The target was a sensor histidine kinase from Chitinophagaceae, possibly a single domain of it.

Target sequence: MHPQKGNVLVKTDICYLIEEMIVRYSSVVEEKKIILSLSCPLNTHWIVAESATLNEVFEILLKNMLDLSNEAEVIELSIIPGDLFLTVDFLNRSRSVGAEQLHAFFTDSANMYHTSLYKASELAIHALAGEIMYGSSEETGTFFRLKIKES

Starting binder sequence: QRRRAELEARMRRMVERNRDLMEALAARLARSSDDAAPGADYEFLMRLRRAPNGRLWAEYFIFVDDGYIILVLPFDEDADERLERALRELVRRR

The predicted pose of the binder on its target:
């Protein structure tokens, strides 16, 4: 079932939103020959939120993960339900960046680093009652972990 | 109409040629971790999507007991190679 689009809070199927987003970014994915997979729970999981906000945060995270990734790498997206939070993971296991640089992308609003990741972190906190966690190392690769409050 | 049916038949053959790889990937996703039973029921579905730029994309769904994976790839003259390469890479990963 697909709700009508609007600017009000609606029950939103997160897997469906991310499927639609992947198709919208198909040209970037193809240009870099990136392999994308999306792992979803069997039952539809929904969040009451403004869909424009969800799309903006998801797009910022996907665009930045694509920018960090090299040709032919794999990006794994996972939707993981939990007790209080729905978790959406963006992971590239084969890509490592500097941990201080990554931290600055999420925390520094200054002009030196014109990234949208700071904005995504602010939206997650203030509009989705959640947060974005992140990390990068040679052992684990690079991940963005978005937590969205359920209900 | 005739082209649509031909594309769908091509997709079915592509999935059948790669059934072993798709089953291997599905087994990694089984809810019971390592305890996928012999002859486990894996369902595979395919859907064509049109991107805003007019290009075709294929969604390959791999269903397991309590979840699924969608593999999203361009669907063009190289689609056979794209699917096989993507599946081999995903199966190779942990």
């Amino acid at each position: 079932m697909h709700p009508q689009k609007g600017n009000v809070l609606v029950k939103t199927d997160i897997c469906y939103l991310i499927e639609e987003m992947i198709v919208r970014y198909s040209s970037v994915v193809e240009e870099k020959k990136i392999i994308l997979s999306l792992s979803c729970p069997l039952n539809t999981h929904w969040i009451v939120a403004e869909s424009a906000t969800l799309n903006e945060v998801f797009e910022i995270l996907l665009k930045n993960m694509l920018d960090l990734s090299n040709e032919a790498e794999v990006i794994e997206l996972s939707i993981i339900p939990g007790d209080l939070f729905l978790t959406v993971d963006f992971l590239n296991r084969s890509r490592s960046v500097g941990a201080e640089q990554l931290h600055a992308f999420f925390t520094d609003s200054a002009n030196m680093y014109h990234t949208s990741l700071y904005k995504a972190s602010e939206l997650a906190i203030h509009a989705l009652a959640g947060e974005i966690m992140y990390g990068s190392s040679e052992e684990t690769g690079t991940f963005f972990r978005l937590k969205i409050k359920e209900s | 109409q005739r082209r649509r049916a031909e594309l769908e038949a091509r997709m079915r053959r592509m999935v059948e040629r790669n059934r072993d790889l798709m089953e291997a990937l599905a087994a990694r996703l089984a809810r019971s971790s390592d305890d996928a039973a012999p002859g486990a029921d894996y369902e595979f579905l395919m859907r064509l999507r049109r991107a805003p730029n007019g290009r075709l994309w294929a969604e390959y769904f791999i269903f397991v007991d309590d979840g699924y994976i969608i593999l999203v790839l361009p669907f063009d003259e190289d689609a056979d190679e794209r699917l096989e390469r993507a599946l081999r890479e995903l199966v190779r990963r942990r």

All structures were predicted, and the binding outcomes rest on those models rather than on measurements.

## Variant 1: A51E/L71H/V72L

In the starting binder, A51 grazed target V23 and S26, L71 grazed target I35 and L36, and V72 rested against target I22. A51E/L71H/V72L scored below that design, which remained the incumbent. No reliable pose emerged, so the new contacts were unknown. Crowding at position 72 or added polarity at the other sites may have contributed.

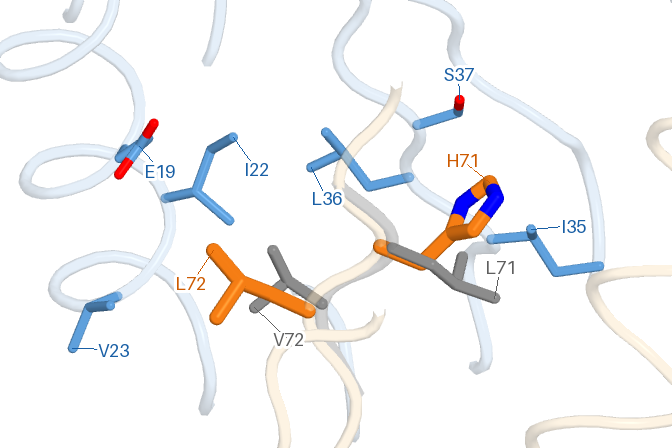
Binder V72L and L71H near target I22, V23, I35 and L36, with old side chains gray, new ones orange and target residues blue. Dashes in these pictures mark polar contacts in a single prediction; only those that persist from model to model count as bonds in the text.

## Variant 2: E59R/A86K

Binder E59, on the second strand, lay near the like-charged target E19, while A86, on the second helix, contacted target I35. Computed binding went down with E59R/A86K. Although arginine could in principle pair with target E19, the complex could not be modelled with confidence. Either long, charged side chain may have fitted poorly.

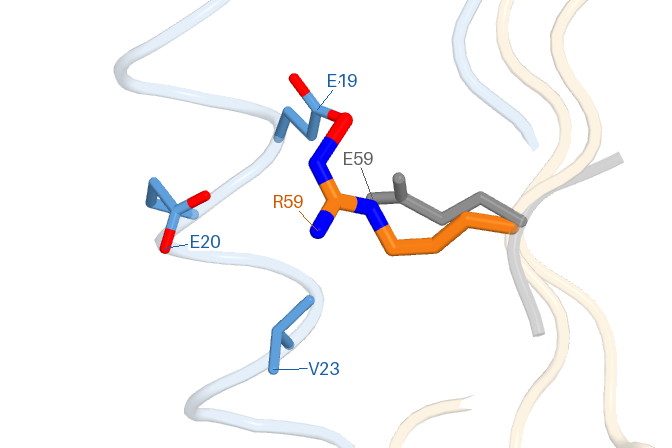
Binder E59R with target E19, E20 and V23.

## Variant 3: E59V/V72A

E59V/V72A replaced the binder glutamate facing target E19 and the valine against target I22. The modelled interaction got stronger, and this variant became the incumbent. V59 only brushed target E19, and A72 lightly touched target I22 and L36. Relief of charge repulsion, with a residue well suited to a strand, was a plausible reason, though the smaller side chain at 72 may also have helped.

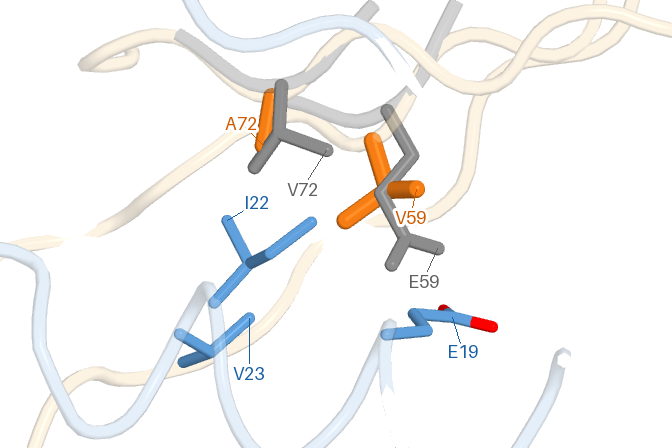
Binder V72A and E59V with target E19, I22 and V23.

## Variant 4: W57V/E89A/R93N

Binder W57 lay against target S26 and V29, E89 against target I35 and V74, and R93 against target V74. W57V/E89A/R93N scored far above the incumbent and replaced it.

V57 sat against target V23 and S26, A89 retained target I35, and N93 kept target V74 while hydrogen bonding to target E76. Binder F61, I70 and L71 gained contacts with target E19, I22 and S37, respectively, while binder R55 lost its salt bridge to target E30. The smaller side chains may have let the binder's sheet settle closer, but no single mutation could be credited.

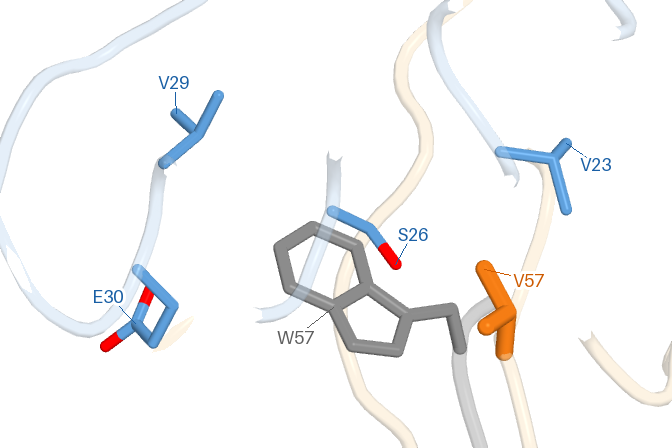
Binder W57V with target V23, S26, V29 and E30.

## Variant 5: L29E/I69D

Binder L29, on the first helix, had no persistent target contact, and I69, on the third strand, skimmed target S37, L38 and S39. L29E/I69D weakened the modelled interaction and was discarded. D69 hydrogen bonded to target S39, but binder I70 lost contact with target I22. Aspartate's poor fit to strands, or a folding cost from charge at 29, may have outweighed the new bond.

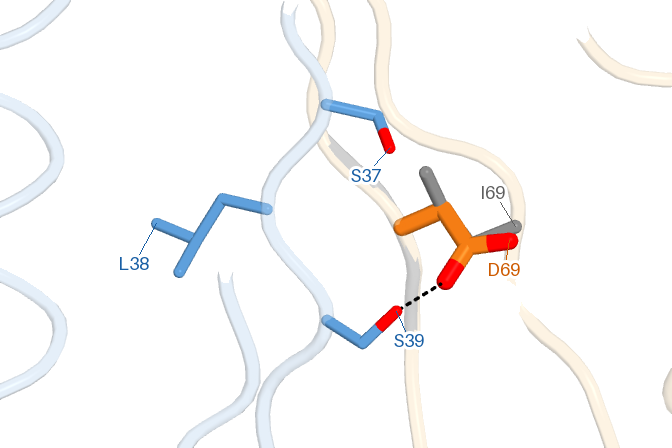
Binder I69D with target S37, L38 and S39.

## Variant 6: Y68I/R94E

Binder Y68 formed a backbone hydrogen bond with target C40 and covered target C40, P41 and L42. The binder's terminal R94 grazed target R93. With Y68I/R94E, computed binding was essentially unchanged, and the incumbent stayed. I68 kept the backbone bond and the contact with target L42, E94 found no steady partner, and binder I70 lost its packing against target E19 and I22. The preserved strand pairing may have mattered more than the ring.

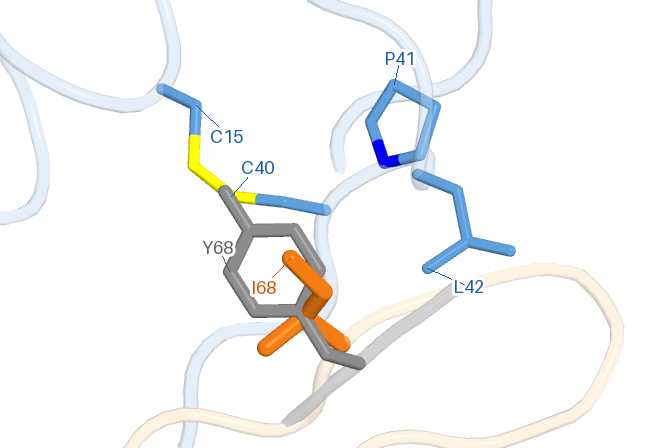
Binder Y68I with target C15, C40, P41 and L42.

## Variant 7: L29R/L71M

Binder L29 lay outside the interface, whereas L71 rested on target S37. L29R/L71M scored far below the incumbent and was dropped. R29 made no lasting target contact, M71 only brushed target L36 and S37, and the pose shifted. Binder R49 lost its salt bridges to target E19 and E20, and binder P52 left target R24. New contacts from binder A51 and N53 to target S26, S27 and E30 apparently did not compensate. Either leucine may have helped hold the binder's shape.

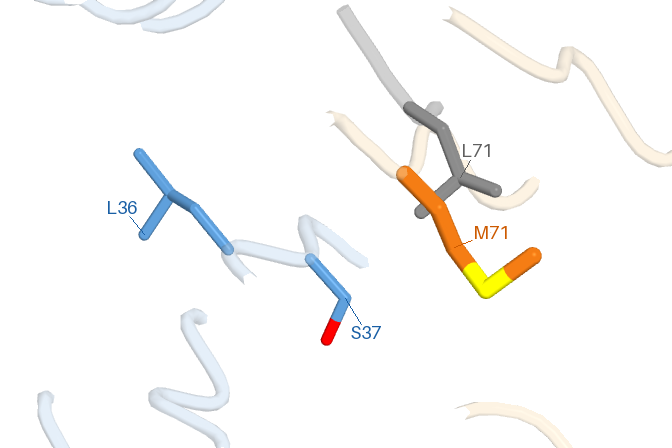
Binder L71M with target L36 and S37.

## Variant 8: D65K/D66L

In the loop before the binder's third strand, D65 grazed target L42 and D66 formed a backbone hydrogen bond with it. D65K/D66L scored about level with the incumbent and was not kept. K65 brushed target L42, while L66 brushed target P41 and L42 without the backbone bond. Binder P74 also lost contact with target S26. The bond at this end of the strand pairing appeared dispensable.

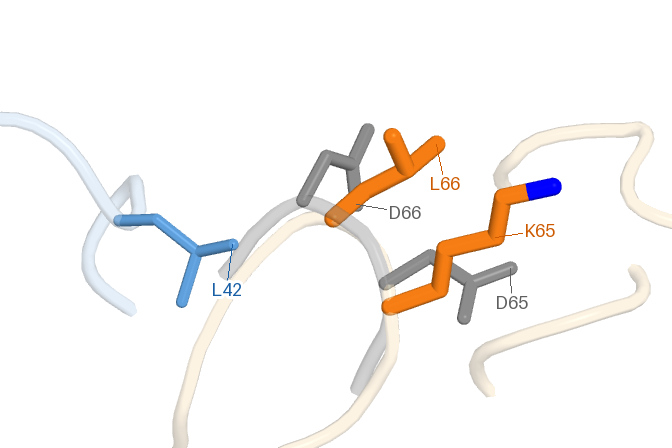
Binder D66L and D65K with target L42.

## Variant 9: A58I/I69R

Binder A58 had no regular target contact, and I69 lightly touched target S37 through S39. A58I/I69R left the modelled interaction about as strong as before, so the incumbent stood. I58 stayed out of the interface. R69 lay against target S37 and hydrogen bonded to target S37 and S39, while binder V57 lost target V23. As with aspartate at 69, bonding to these serines brought no net gain, perhaps because water satisfies them equally well.

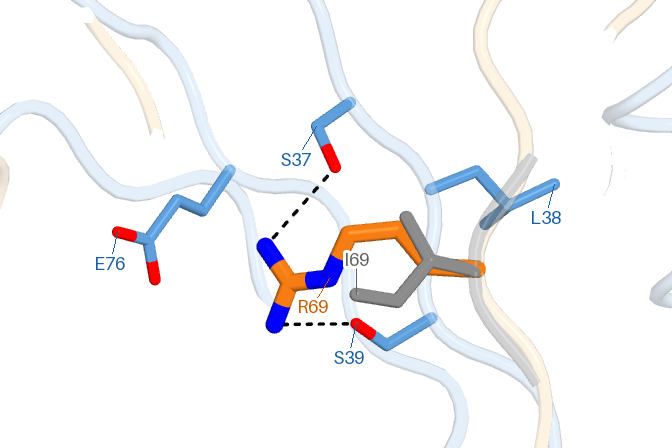
Binder I69R with target S37, L38, S39 and E76.

## Variant 10: D65P/Y68R

D65P/Y68R altered the binder aspartate grazing target L42 and the tyrosine spanning target C40, P41 and L42. Computed binding barely moved, and neither mutation was retained. P65 still brushed target L42. R68 kept the backbone bond and packing with target C40 and added a hydrogen bond to the backbone of target P41. Binder I70 lost its packing against target E19 and I22, so gains and losses may have cancelled.

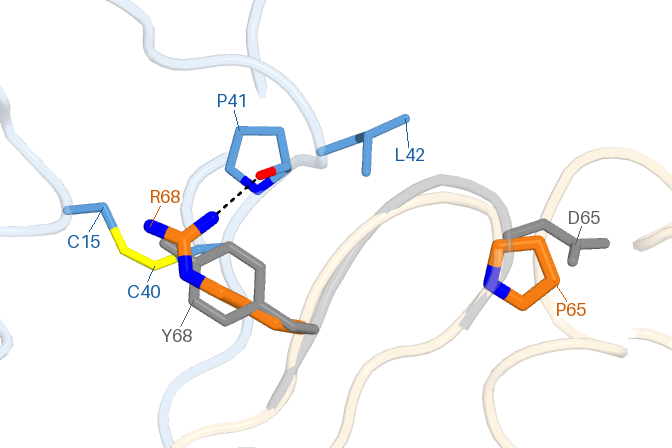
Binder Y68R and D65P with target C15, C40, P41 and L42.

## Variant 11: Y68K/L90E

Binder Y68 paired with target C40, and L90, on the second helix, lay against target I35 and S37. Y68K/L90E sent computed binding sharply down and was rejected. No trustworthy pose was obtained. Because position 68 had tolerated arginine, a charge against hydrophobic target I35 was the likelier cause, although L90E was not tested alone.

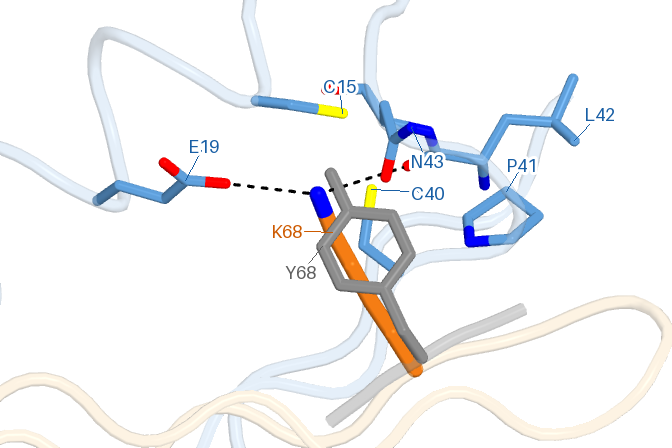
Binder Y68K with target C15, E19, C40, P41, L42 and N43.

## Variant 12: F61Y/I70T

Binder F61 rested on target E19. I70 contacted target E19, I22 and L38 and shared a backbone hydrogen bond with the last of these. F61Y/I70T scored above the incumbent and took its place. Y61 kept its packing and added a hydrogen bond to target E19. T70 gave up target I22 but preserved the other contacts, including the backbone bond. Both mutations added a hydroxyl near the target's carboxylate, which probably suited it better than purely nonpolar neighbors.

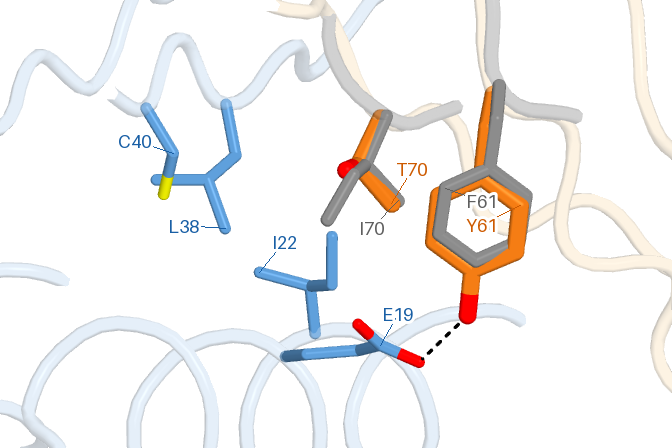
Binder I70T and F61Y with target E19, I22, L38 and C40.

## Variant 13: G67I/A89N

Binder G67 skimmed target C40, P41 and L42, and A89 contacted target I35. The modelled interaction held roughly steady with G67I/A89N, and the incumbent was kept. I67 made only glancing contacts with target S39 through L42, N89 still lay against target I35, and binder I69 gained contact with target S39. The added bulk seemed to bury little new surface.

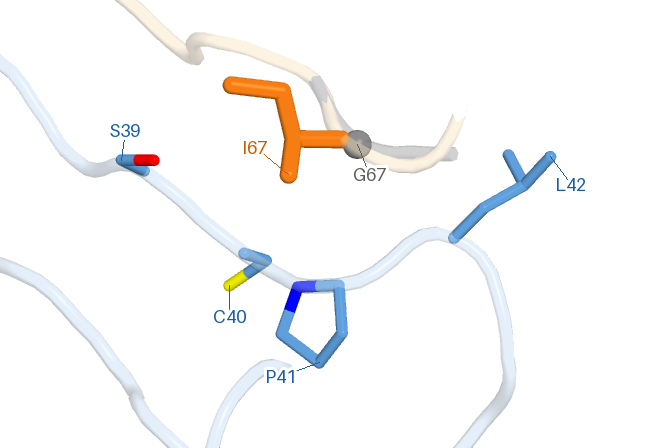
Binder G67I with target S39, C40, P41 and L42.

## Variant 14: R49Y/Y68H

Binder R49, on the first strand, formed salt bridges with target E19 and E20 and lay against target V23. Y68 covered target C40 through L42. Computed binding went down for R49Y/Y68H, which was set aside. Y49 merely grazed target E19, and H68 retained only its backbone bond and packing with target C40. Binder P52, N53 and F63 lost target R24, S27 and L42, respectively. Losing the salt bridges was a likely cause, given the earlier tolerance at 68.

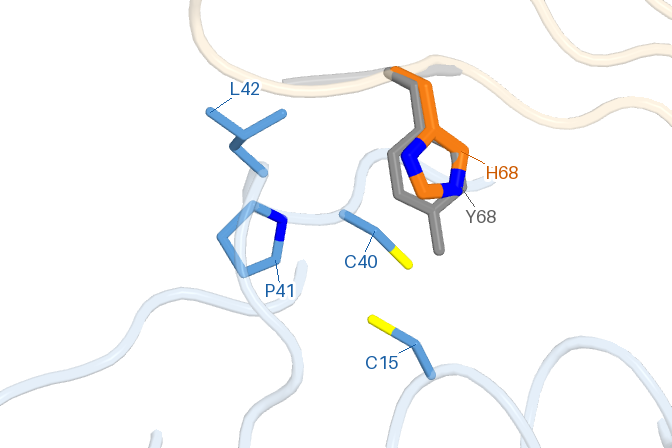
Binder Y68H with target C15, C40, P41 and L42.

## Variant 15: R49Y/A86K

R49Y/A86K replaced the binder arginine bridging target E19 and E20 and the alanine against target I35. It scored far below the incumbent and was not adopted. Y49 again only grazed target E19, and binder N53 lost its hydrogen bond to target S27. K86 kept target I35, formed a salt bridge with target E30 and hydrogen bonded to the backbone of target I34. These gains apparently could not replace the arginine. Lysine may have carried its own cost, as variant 2 also suggested, but the contacts did not show why.

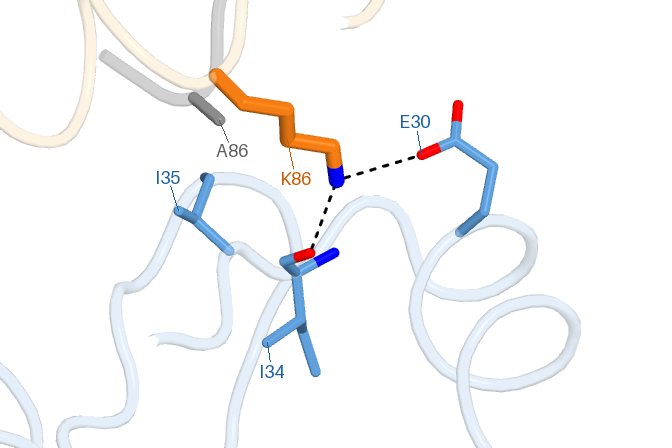
Binder A86K with target E30, I34 and I35.

## The resulting design

The best design was variant 12, carrying W57V/E59V/F61Y/I70T/V72A/E89A/R93N. It scored far above the starting binder, and its interface was predicted with confidence.

Final binder sequence: QRRRAELEARMRRMVERNRDLMEALAARLARSSDDAAPGADYEFLMRLRRAPNGRLVAVYYIFVDDGYITLALPFDEDADERLERALRALVRNR

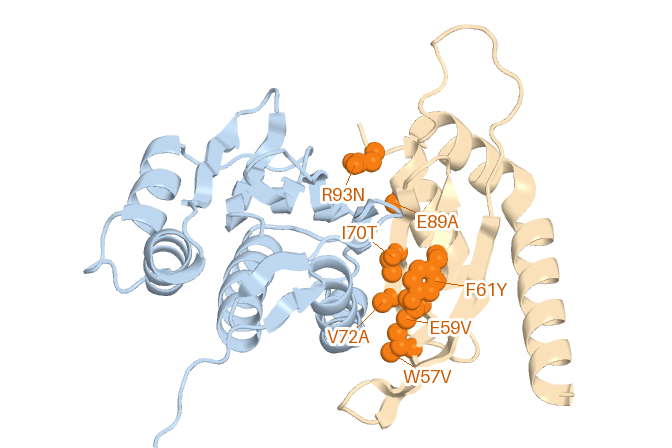
The final complex, with the target pale blue, the binder pale orange and side chains that differ from the start as orange spheres.

The predictions favored a binder strand paired with target L38 and C40 through the backbone at positions 70 and 68. Around target E19 and E20, they favored arginine at binder position 49, a neutral residue at 59, and hydroxyl-bearing side chains at 61 and 70. Small nonpolar residues at binder 57 and 72 suited target I22, V23 and S26. Target I35 was covered by binder A86, A89 and L90, while binder N93 hydrogen bonded to target E76 and binder R82 and R85 paired with target E30.

Binder positions 65 to 68 tolerated several substitutions, and extra hydrogen bonds from 69 brought no predicted gain. The models disfavored variants that replaced binder R49, L29 or L71, or placed charge at 86 or 90 beside target I35, although each of these changes was tested only in combination.